The difficulty with this site is that it asks one small binder surface for two kinds of chemistry at once. Part of the target is a helix with greasy side chains, which want nonpolar cover. Along the same helix are acidic groups that want a positive charge, and beside it runs a polar loop that wants hydrogen bonds. The target is a polyferredoxin from Lactobacillus (possibly one domain of it), and the binder is a 66-residue minibinder.

Target sequence: MIKYNPGSYSATAKGMSGEIKVDLTVDETAIKDMNVDVSGESIMFGKMAGPHLKDEILAKQSPDVDAITGATTTSKAVIEATKEALNQAKK

Starting binder: SPPLSPSAASVARFIRRNLDKLEKSPSPKMRALAEKLRRRLKRGDPEEVMRAFKREYERLEAELRQ

A model of the two together, with the target as the first chain:
């Protein structure tokens, strides 16, 4: 079971057009809440990748998800920022 | 082997999310594209459909800005 220091953590990564920000709230064992800010992305696929990847990461409880064809740069930024934020939380 | 892999299923979900948005477009050409791609998704490889989606959407978007 993954163990975290409870709290809220944030990280950013460069997307296709703008900066991607991920905010996580964790308890000792799980990601309880996640916010993905893709508002700086300029095309539909990048904007829609945010809520898509949030759903995938929360379901898997891991940032180890595939980048989405058609929004690869944005996907990689969301995954990267999520990994960094989780790394801050890990014991 | 008939069921989609987890990765392909994820791509199919992403396509459907984008098609749901495109079906509400004020552009008749964009709405028609959504209908076409939804039919292709029923029997096609989600990865191939996503690549076609991006290509055709970008072409129509550029046309509509002319």

On the target, M44, F45, M48, A49, P51, H52, L53, D55 and E56 lie on helices, and D66, A67, I68, T69 and G70 form the loop. The binder meets them with its first and third helices. F14 covers much of the greasy patch, R13 and R17 form salt bridges with E56 and D55, and M50, F53, K54 and Y57 add contacts from helix 3. All of this is computed: the structures are models, and each outcome is a predicted change in binding, not a measured one. Every mutant below is built on the current lead at that point.

Start with N18V, on helix 1 facing the target's methionines. With N18V installed, the binder is predicted to prove a superior one. N18 lies against M44, F45 and M48, and V18 keeps the two methionines but loses F45. Nearby, K21 picks up M48 while F53 lets go of M44. My inference is that a nonpolar side chain suits the methionines better than a polar amide does. N18V is carried forward as the current lead.

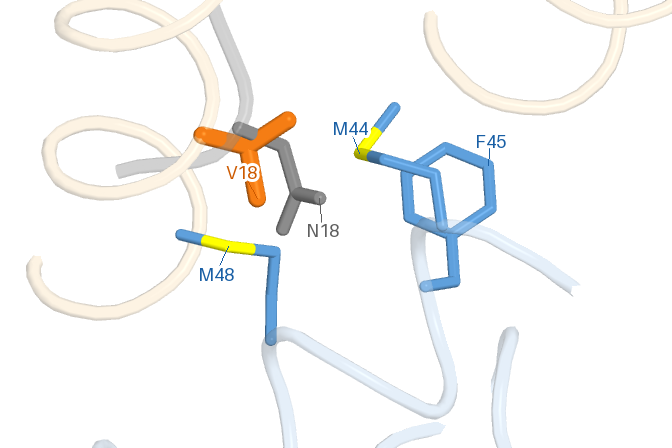
Close-up of N18V, with the old side chain in gray, the new one in orange and target residues M44, F45 and M48 in blue. Throughout, dashed lines are the polar contacts of just the one model drawn; some don't hold up in repeat predictions, and the text doesn't count them.

Next is S10N, also on helix 1, near the target's H52 and E56. It is S10N whose predicted consequences for binding are reported here: binding worsens. S10 hydrogen-bonds to both H52 and E56, whereas N10 keeps only H52. R17 gains contact with H52 and K54 gains a hydrogen bond to the backbone of G70, but neither seems to make up the difference. The lost bond to E56 is the likeliest reason. The lead still has S10.

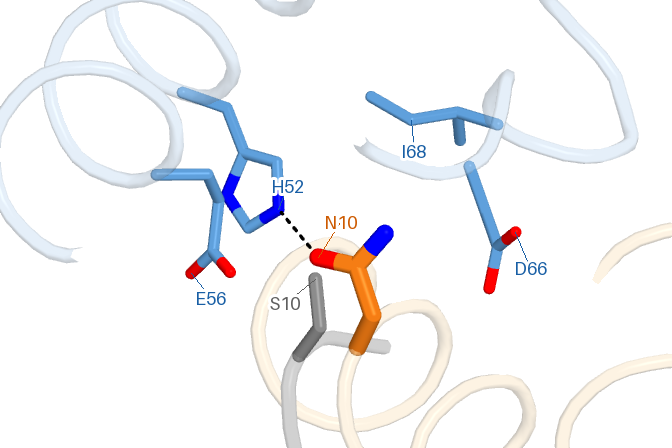
Close-up of S10N, with target residues H52, E56, D66 and I68.

S7A sits near the start of helix 1, by the loop. The predicted outcome of S7A for engagement of the target is no change, or close to it. S7 hydrogen-bonds to D66, and A7 has no polar group to do that, so it makes only marginal contact. This suggests that the bond is worth little here. S7 stays in the lead.

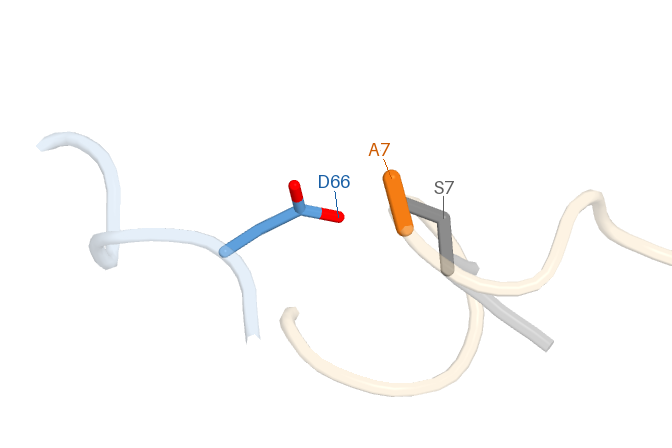
Close-up of S7A, with target residue D66.

R17N/V18M/M50W changes two positions on helix 1 and one on helix 3. Taken together, R17N/V18M/M50W appears to disfavor binding strongly, according to the prediction. In the lead, R17 touches M48 and P51 and pairs with D55, V18 covers M44 and M48, and M50 rests on F45. The mutant's modelled pose is too uncertain to say what replaces those contacts. Losing the positive charge opposite D55 may contribute, but with three mutations at once none can be singled out. None is kept.

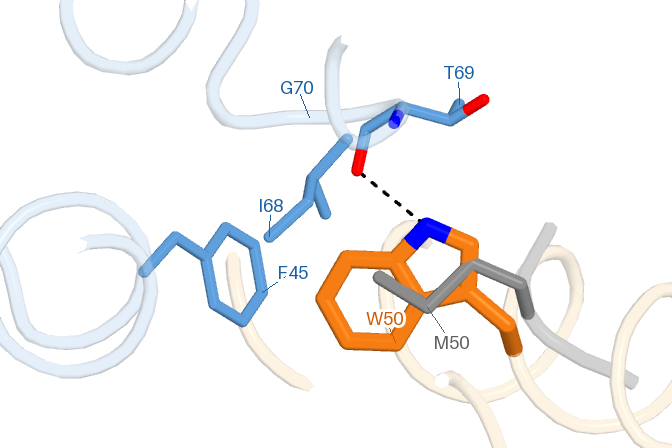
Close-up of M50W, with target residues F45, I68, T69 and G70.

S10N/V11T/E47K returns to position 10, now with a neighbor on helix 1 and a residue on helix 3 changed as well. With S10N/V11T/E47K installed, the binder is expected to prove superior. N10 again gives up E56 and keeps H52, but this time it also hydrogen-bonds to the backbone of D66. V11 has no steady target contact, while T11 touches T69 and hydrogen-bonds to both its side chain and its backbone. K47 lies against T69, where E47 made only marginal contact. S7 swaps its hydrogen bond to D66 for simple contact, R17 trades M48 for H52, and M50 reaches G70. A polar loop plausibly rewards polar partners, though the trio can't be split from this result alone. All three mutations join the current lead.

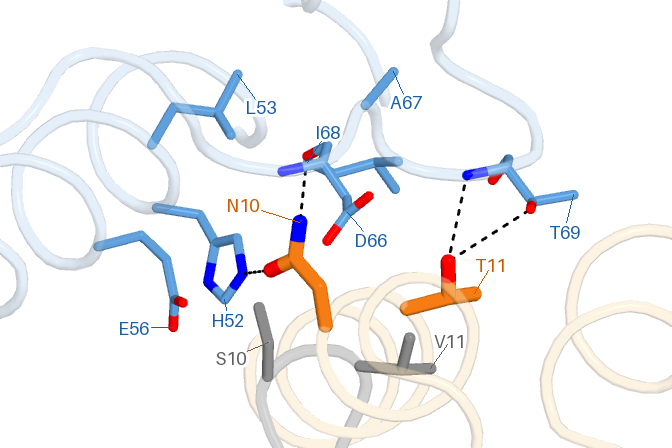
Close-up of S10N and V11T, with target residues H52, L53, E56, D66, A67, I68 and T69.

L37I lies on helix 2, away from the interface. It is L37I whose computed consequences for binding are reported here: binding improves. Neither L37 nor I37 has a steady target contact, and no other contact shifts, so the interface offers no explanation. An effect on the binder's own packing is possible, but nothing here shows it. I37 goes into the lead.

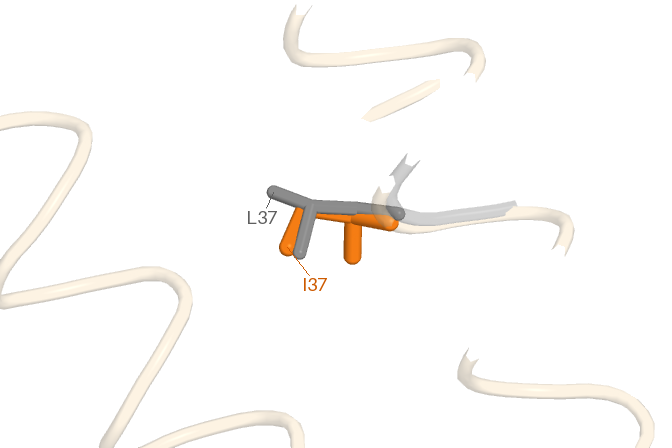
Close-up of L37I, where no target residue is close enough to be drawn.

N10S puts the original serine back at position 10, now alongside T11 and K47. The modelled outcome of N10S for engagement of the target is a loss. S10 recovers its hydrogen bonds to H52 and E56 but gives up the one to the backbone of D66. T11 also loses both hydrogen bonds to T69, and S7 loses D66, while R17 gains M48 and M50 gains T69. Asparagine looks useful here for its link to the loop, which it lacked when tried alone earlier. N10 stays.

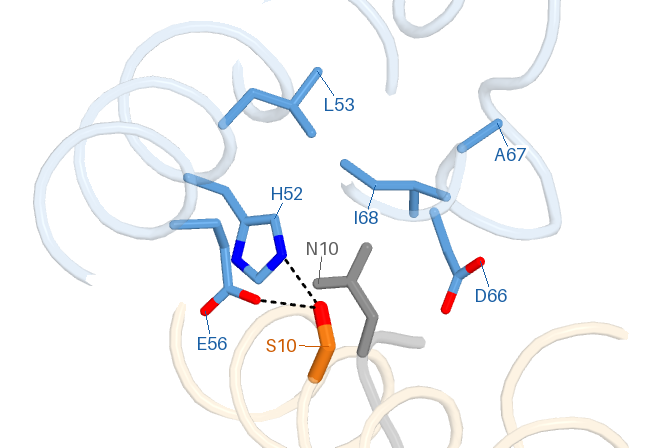
Close-up of N10S, with target residues H52, L53, E56, D66, A67 and I68.

R13Q/F14L/K54M alters two neighbors on helix 1 and a lysine on helix 3. Taken together, R13Q/F14L/K54M appears to disfavor binding by a wide margin in the prediction. The lead has R13 in a salt bridge with E56, F14 spread over F45, M48, A49, H52 and I68, and K54 touching F45 and G70 with a hydrogen bond to G70's backbone. The new contacts can't be read with any confidence. Q13 can't carry the charge that E56 attracts, which may be part of it, but the blame can't be divided. The lead is unchanged.

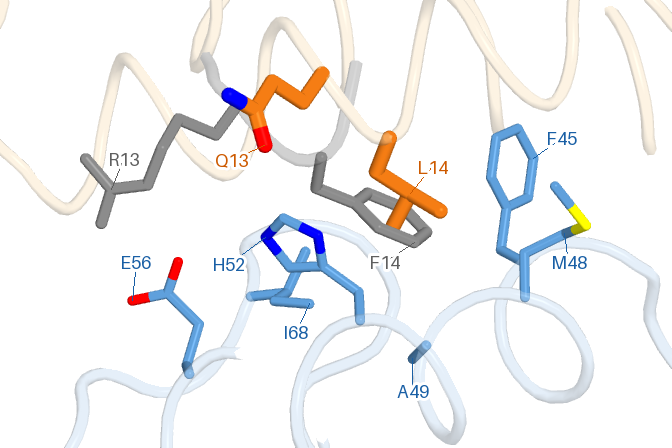
Close-up of F14L and R13Q, with target residues F45, M48, A49, H52, E56 and I68.

R17M isolates the arginine that faces D55. With R17M installed, the binder is predicted to prove inferior. R17 touches P51 and H52 and forms a salt bridge with D55. M17 keeps H52 and gains M48, but it loses P51 and the salt bridge. Extra greasy contact apparently doesn't pay for the missing charge. R17 stays.

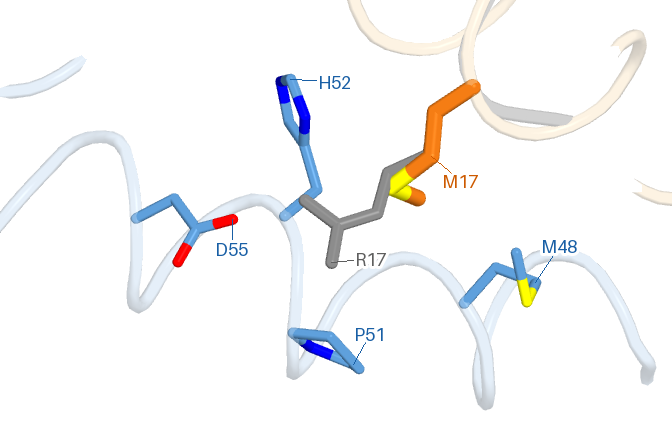
Close-up of R17M, with target residues M48, P51, H52 and D55.

N10W/R17Q/K54M combines a large aromatic on helix 1 with the loss of two positive charges. It is N10W/R17Q/K54M whose predicted consequences for binding are reported here: binding worsens greatly. At stake are N10's hydrogen bonds to H52 and the D66 backbone, R17's salt bridge with D55, and K54's contacts with F45 and G70. The mutant's pose is again too unsure to show what takes their place. Q17 is neutral and can't pair with D55, a plausible factor, but the three mutations remain tangled. None is adopted.

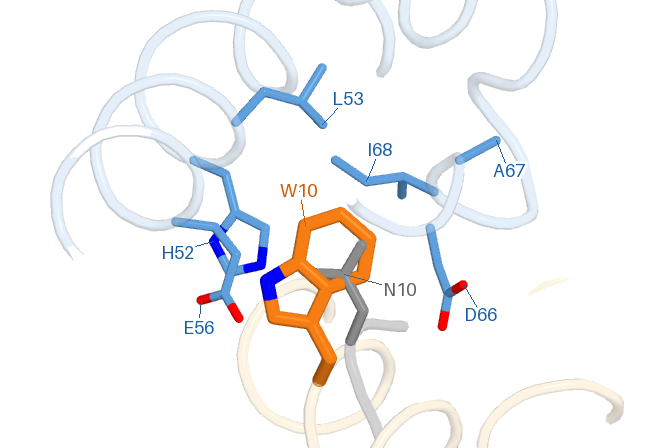
Close-up of N10W, with target residues H52, L53, E56, D66, A67 and I68.

N10Q/T11E/L60I changes two loop-facing residues on helix 1 and a helix 3 residue with no steady target contact. The expected outcome of N10Q/T11E/L60I for engagement of the target is a loss. Q10 keeps the hydrogen bond to the D66 backbone and touches E56 and D66, but loses the one to H52. E11 keeps both hydrogen bonds to T69 and adds I68. I60, like L60, touches nothing on the target. S7 regains its hydrogen bond to D66, while K47 drops T69. The missing H52 bond could matter, though the three mutations can't be separated. The lead keeps N10, T11 and L60.

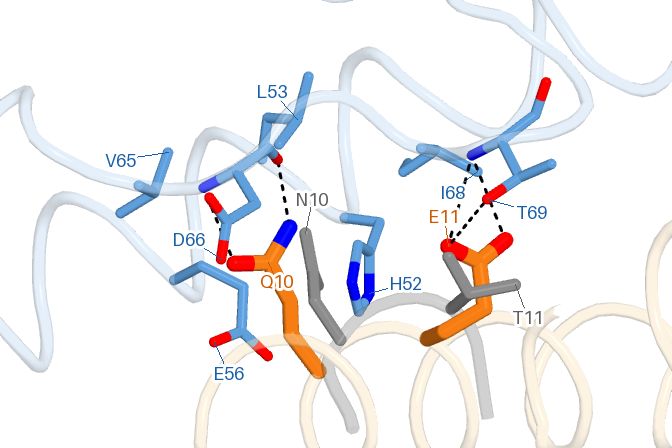
Close-up of N10Q and T11E, with target residues H52, L53, E56, V65, D66, I68 and T69.

P6L is at the start of helix 1. Taken on its own, P6L appears to disfavor binding in the model. Both P6 and L6 make only marginal contact with D66, and the one shift is a gain: the backbone of S7 now hydrogen-bonds to D66. The contacts don't explain the loss. P6 remains.

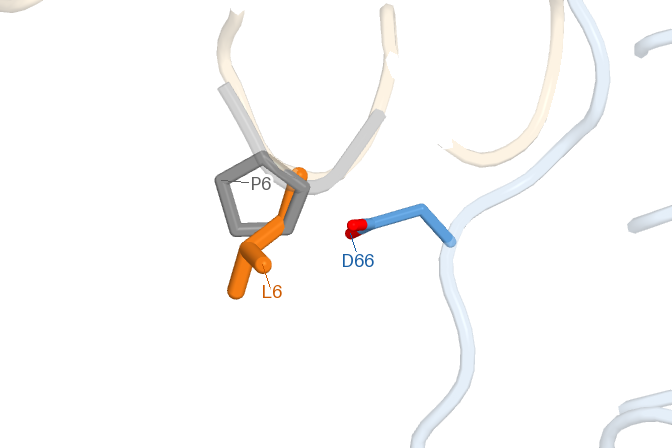
Close-up of P6L, with target residue D66.

R13Q tests on its own a mutation seen earlier in a group. With R13Q installed, the binder is predicted to prove far inferior. R13 holds a salt bridge with E56, while Q13 only rests against H52. T11 also loses all its contacts with T69, and small gains from K21 on M44 and M50 on T69 don't offset that. Glutamine is polar but uncharged, so the likely cost is the charge pairing. R13 stays.

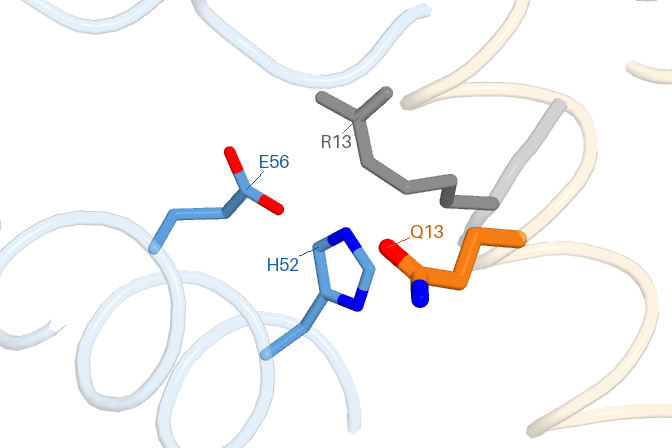
Close-up of R13Q, with target residues H52 and E56.

N10M/F14L/F53W touches the polar edge and the greasy center together. It is N10M/F14L/F53W whose modelled consequences for binding are reported here: binding worsens greatly. N10 supplies the bonds to H52 and the D66 backbone, F14 covers F45, M48, A49, H52 and I68, and F53 adds to the cover on F45. No trustworthy new contacts can be read. M10 can't form its predecessor's side-chain hydrogen bonds, which may hurt, but F14L and F53W are equally open suspects. The lead stands.

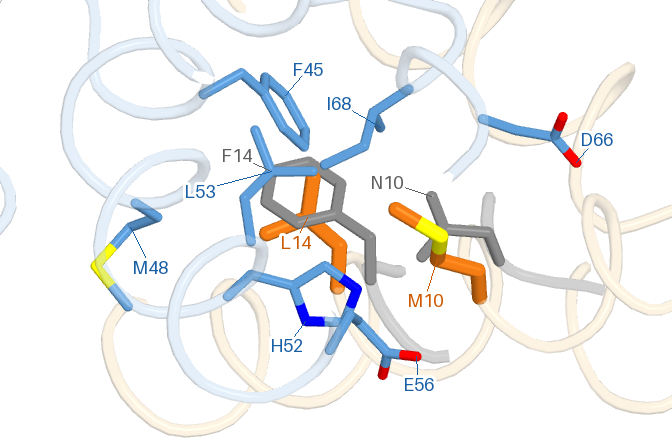
Close-up of F14L and N10M, with target residues F45, M48, H52, L53, E56, D66 and I68.

M50N is on helix 3, where the greasy patch meets the loop. The predicted outcome of M50N for engagement of the target is a large loss. M50 covers F45 and G70. N50 gives up both for a hydrogen bond to the backbone of T69, and T11 loses every contact with that same threonine, though R17 gains M48. A polar amide is probably a poor substitute for nonpolar cover on F45. M50 stays.

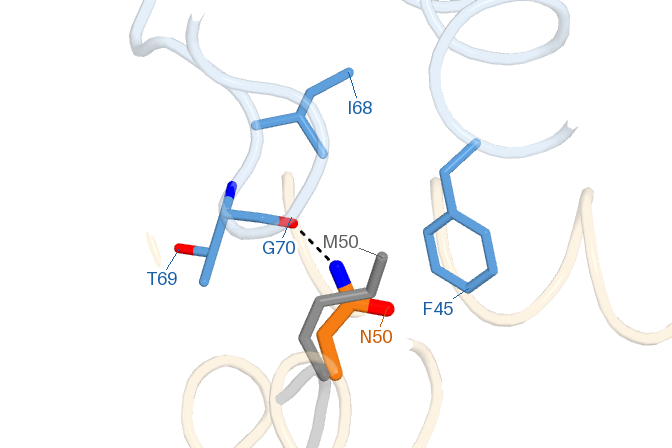
Close-up of M50N, with target residues F45, I68, T69 and G70.

R13D reverses the charge opposite E56. Taken on its own, R13D appears to disfavor binding severely in the prediction. The salt bridge is gone, and D13 barely reaches H52. N10 gains E56 but loses the D66 backbone, T11 loses its bond to the T69 backbone, and S7 loses D66. R17 and M50 gain M48 and T69. Two negative charges near each other should repel, which fits the result. R13 is retained.

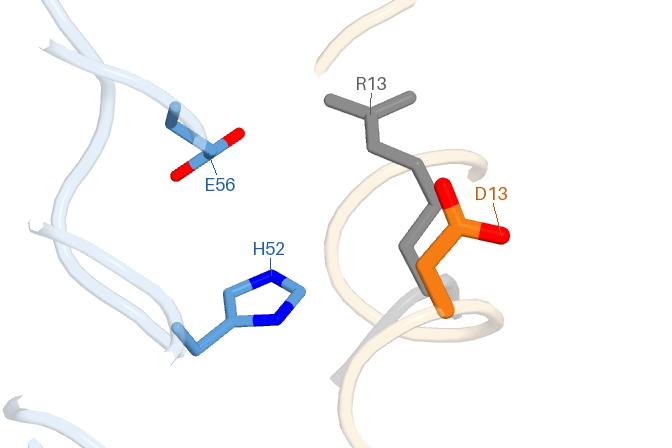
Close-up of R13D, with target residues H52 and E56.

S7Y puts a large aromatic ring beside the loop. With S7Y installed, the binder is predicted to prove inferior. S7 simply touches D66. Y7 keeps that, adds A67, and gains a hydrogen bond from its own backbone to D66. More contact goes with a worse prediction, and the contacts don't say why. S7 stays.

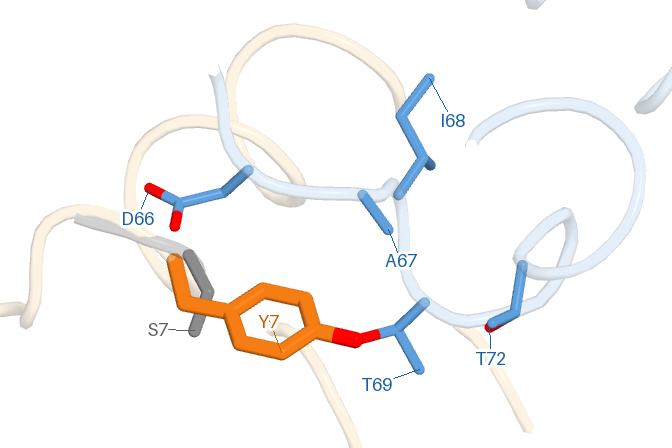
Close-up of S7Y, with target residues D66, A67, I68, T69 and T72.

The overall best is therefore the lead carrying S10N, V11T, N18V, L37I and E47K, predicted to bind far better than the starting design.

Final binder: SPPLSPSAANTARFIRRVLDKLEKSPSPKMRALAEKIRRRLKRGDPKEVMRAFKREYERLEAELRQ

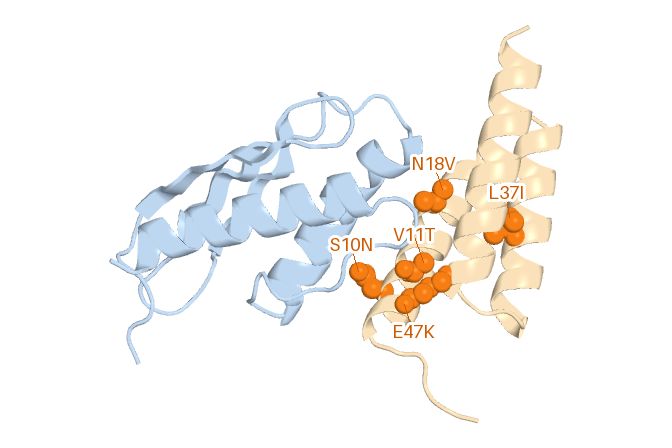
The whole final complex, with the target in pale blue, the binder in pale orange and the side chains that differ from the start as orange spheres.

So what does this target want from a binder? The predictions favor, most clearly, a positive charge at position 13 facing E56: neutral and negative replacements each fare far worse alone. Position 17 also favors arginine, facing D55, and methionine there is a poor trade. Position 50 wants a nonpolar side chain over F45, since asparagine costs a lot. Position 18 prefers valine to asparagine against the methionines.

At the loop, context matters. N10 is favored alongside T11 and K47, where it reaches both H52 and the D66 backbone, but not without them. T11 and K47 arrived together, so their separate worth is unknown. Position 7 tolerates serine or alanine but not, it seems, tyrosine. F14, F53 and K54 make substantial contacts, but they were changed only in groups, so keeping them is sensible rather than proven. Above all, avoid removing or reversing the charges that face the acids, and avoid putting a polar group over F45. And because L37I and P6L shift the prediction without an explanation at the interface, don't judge a mutation by its contacts alone.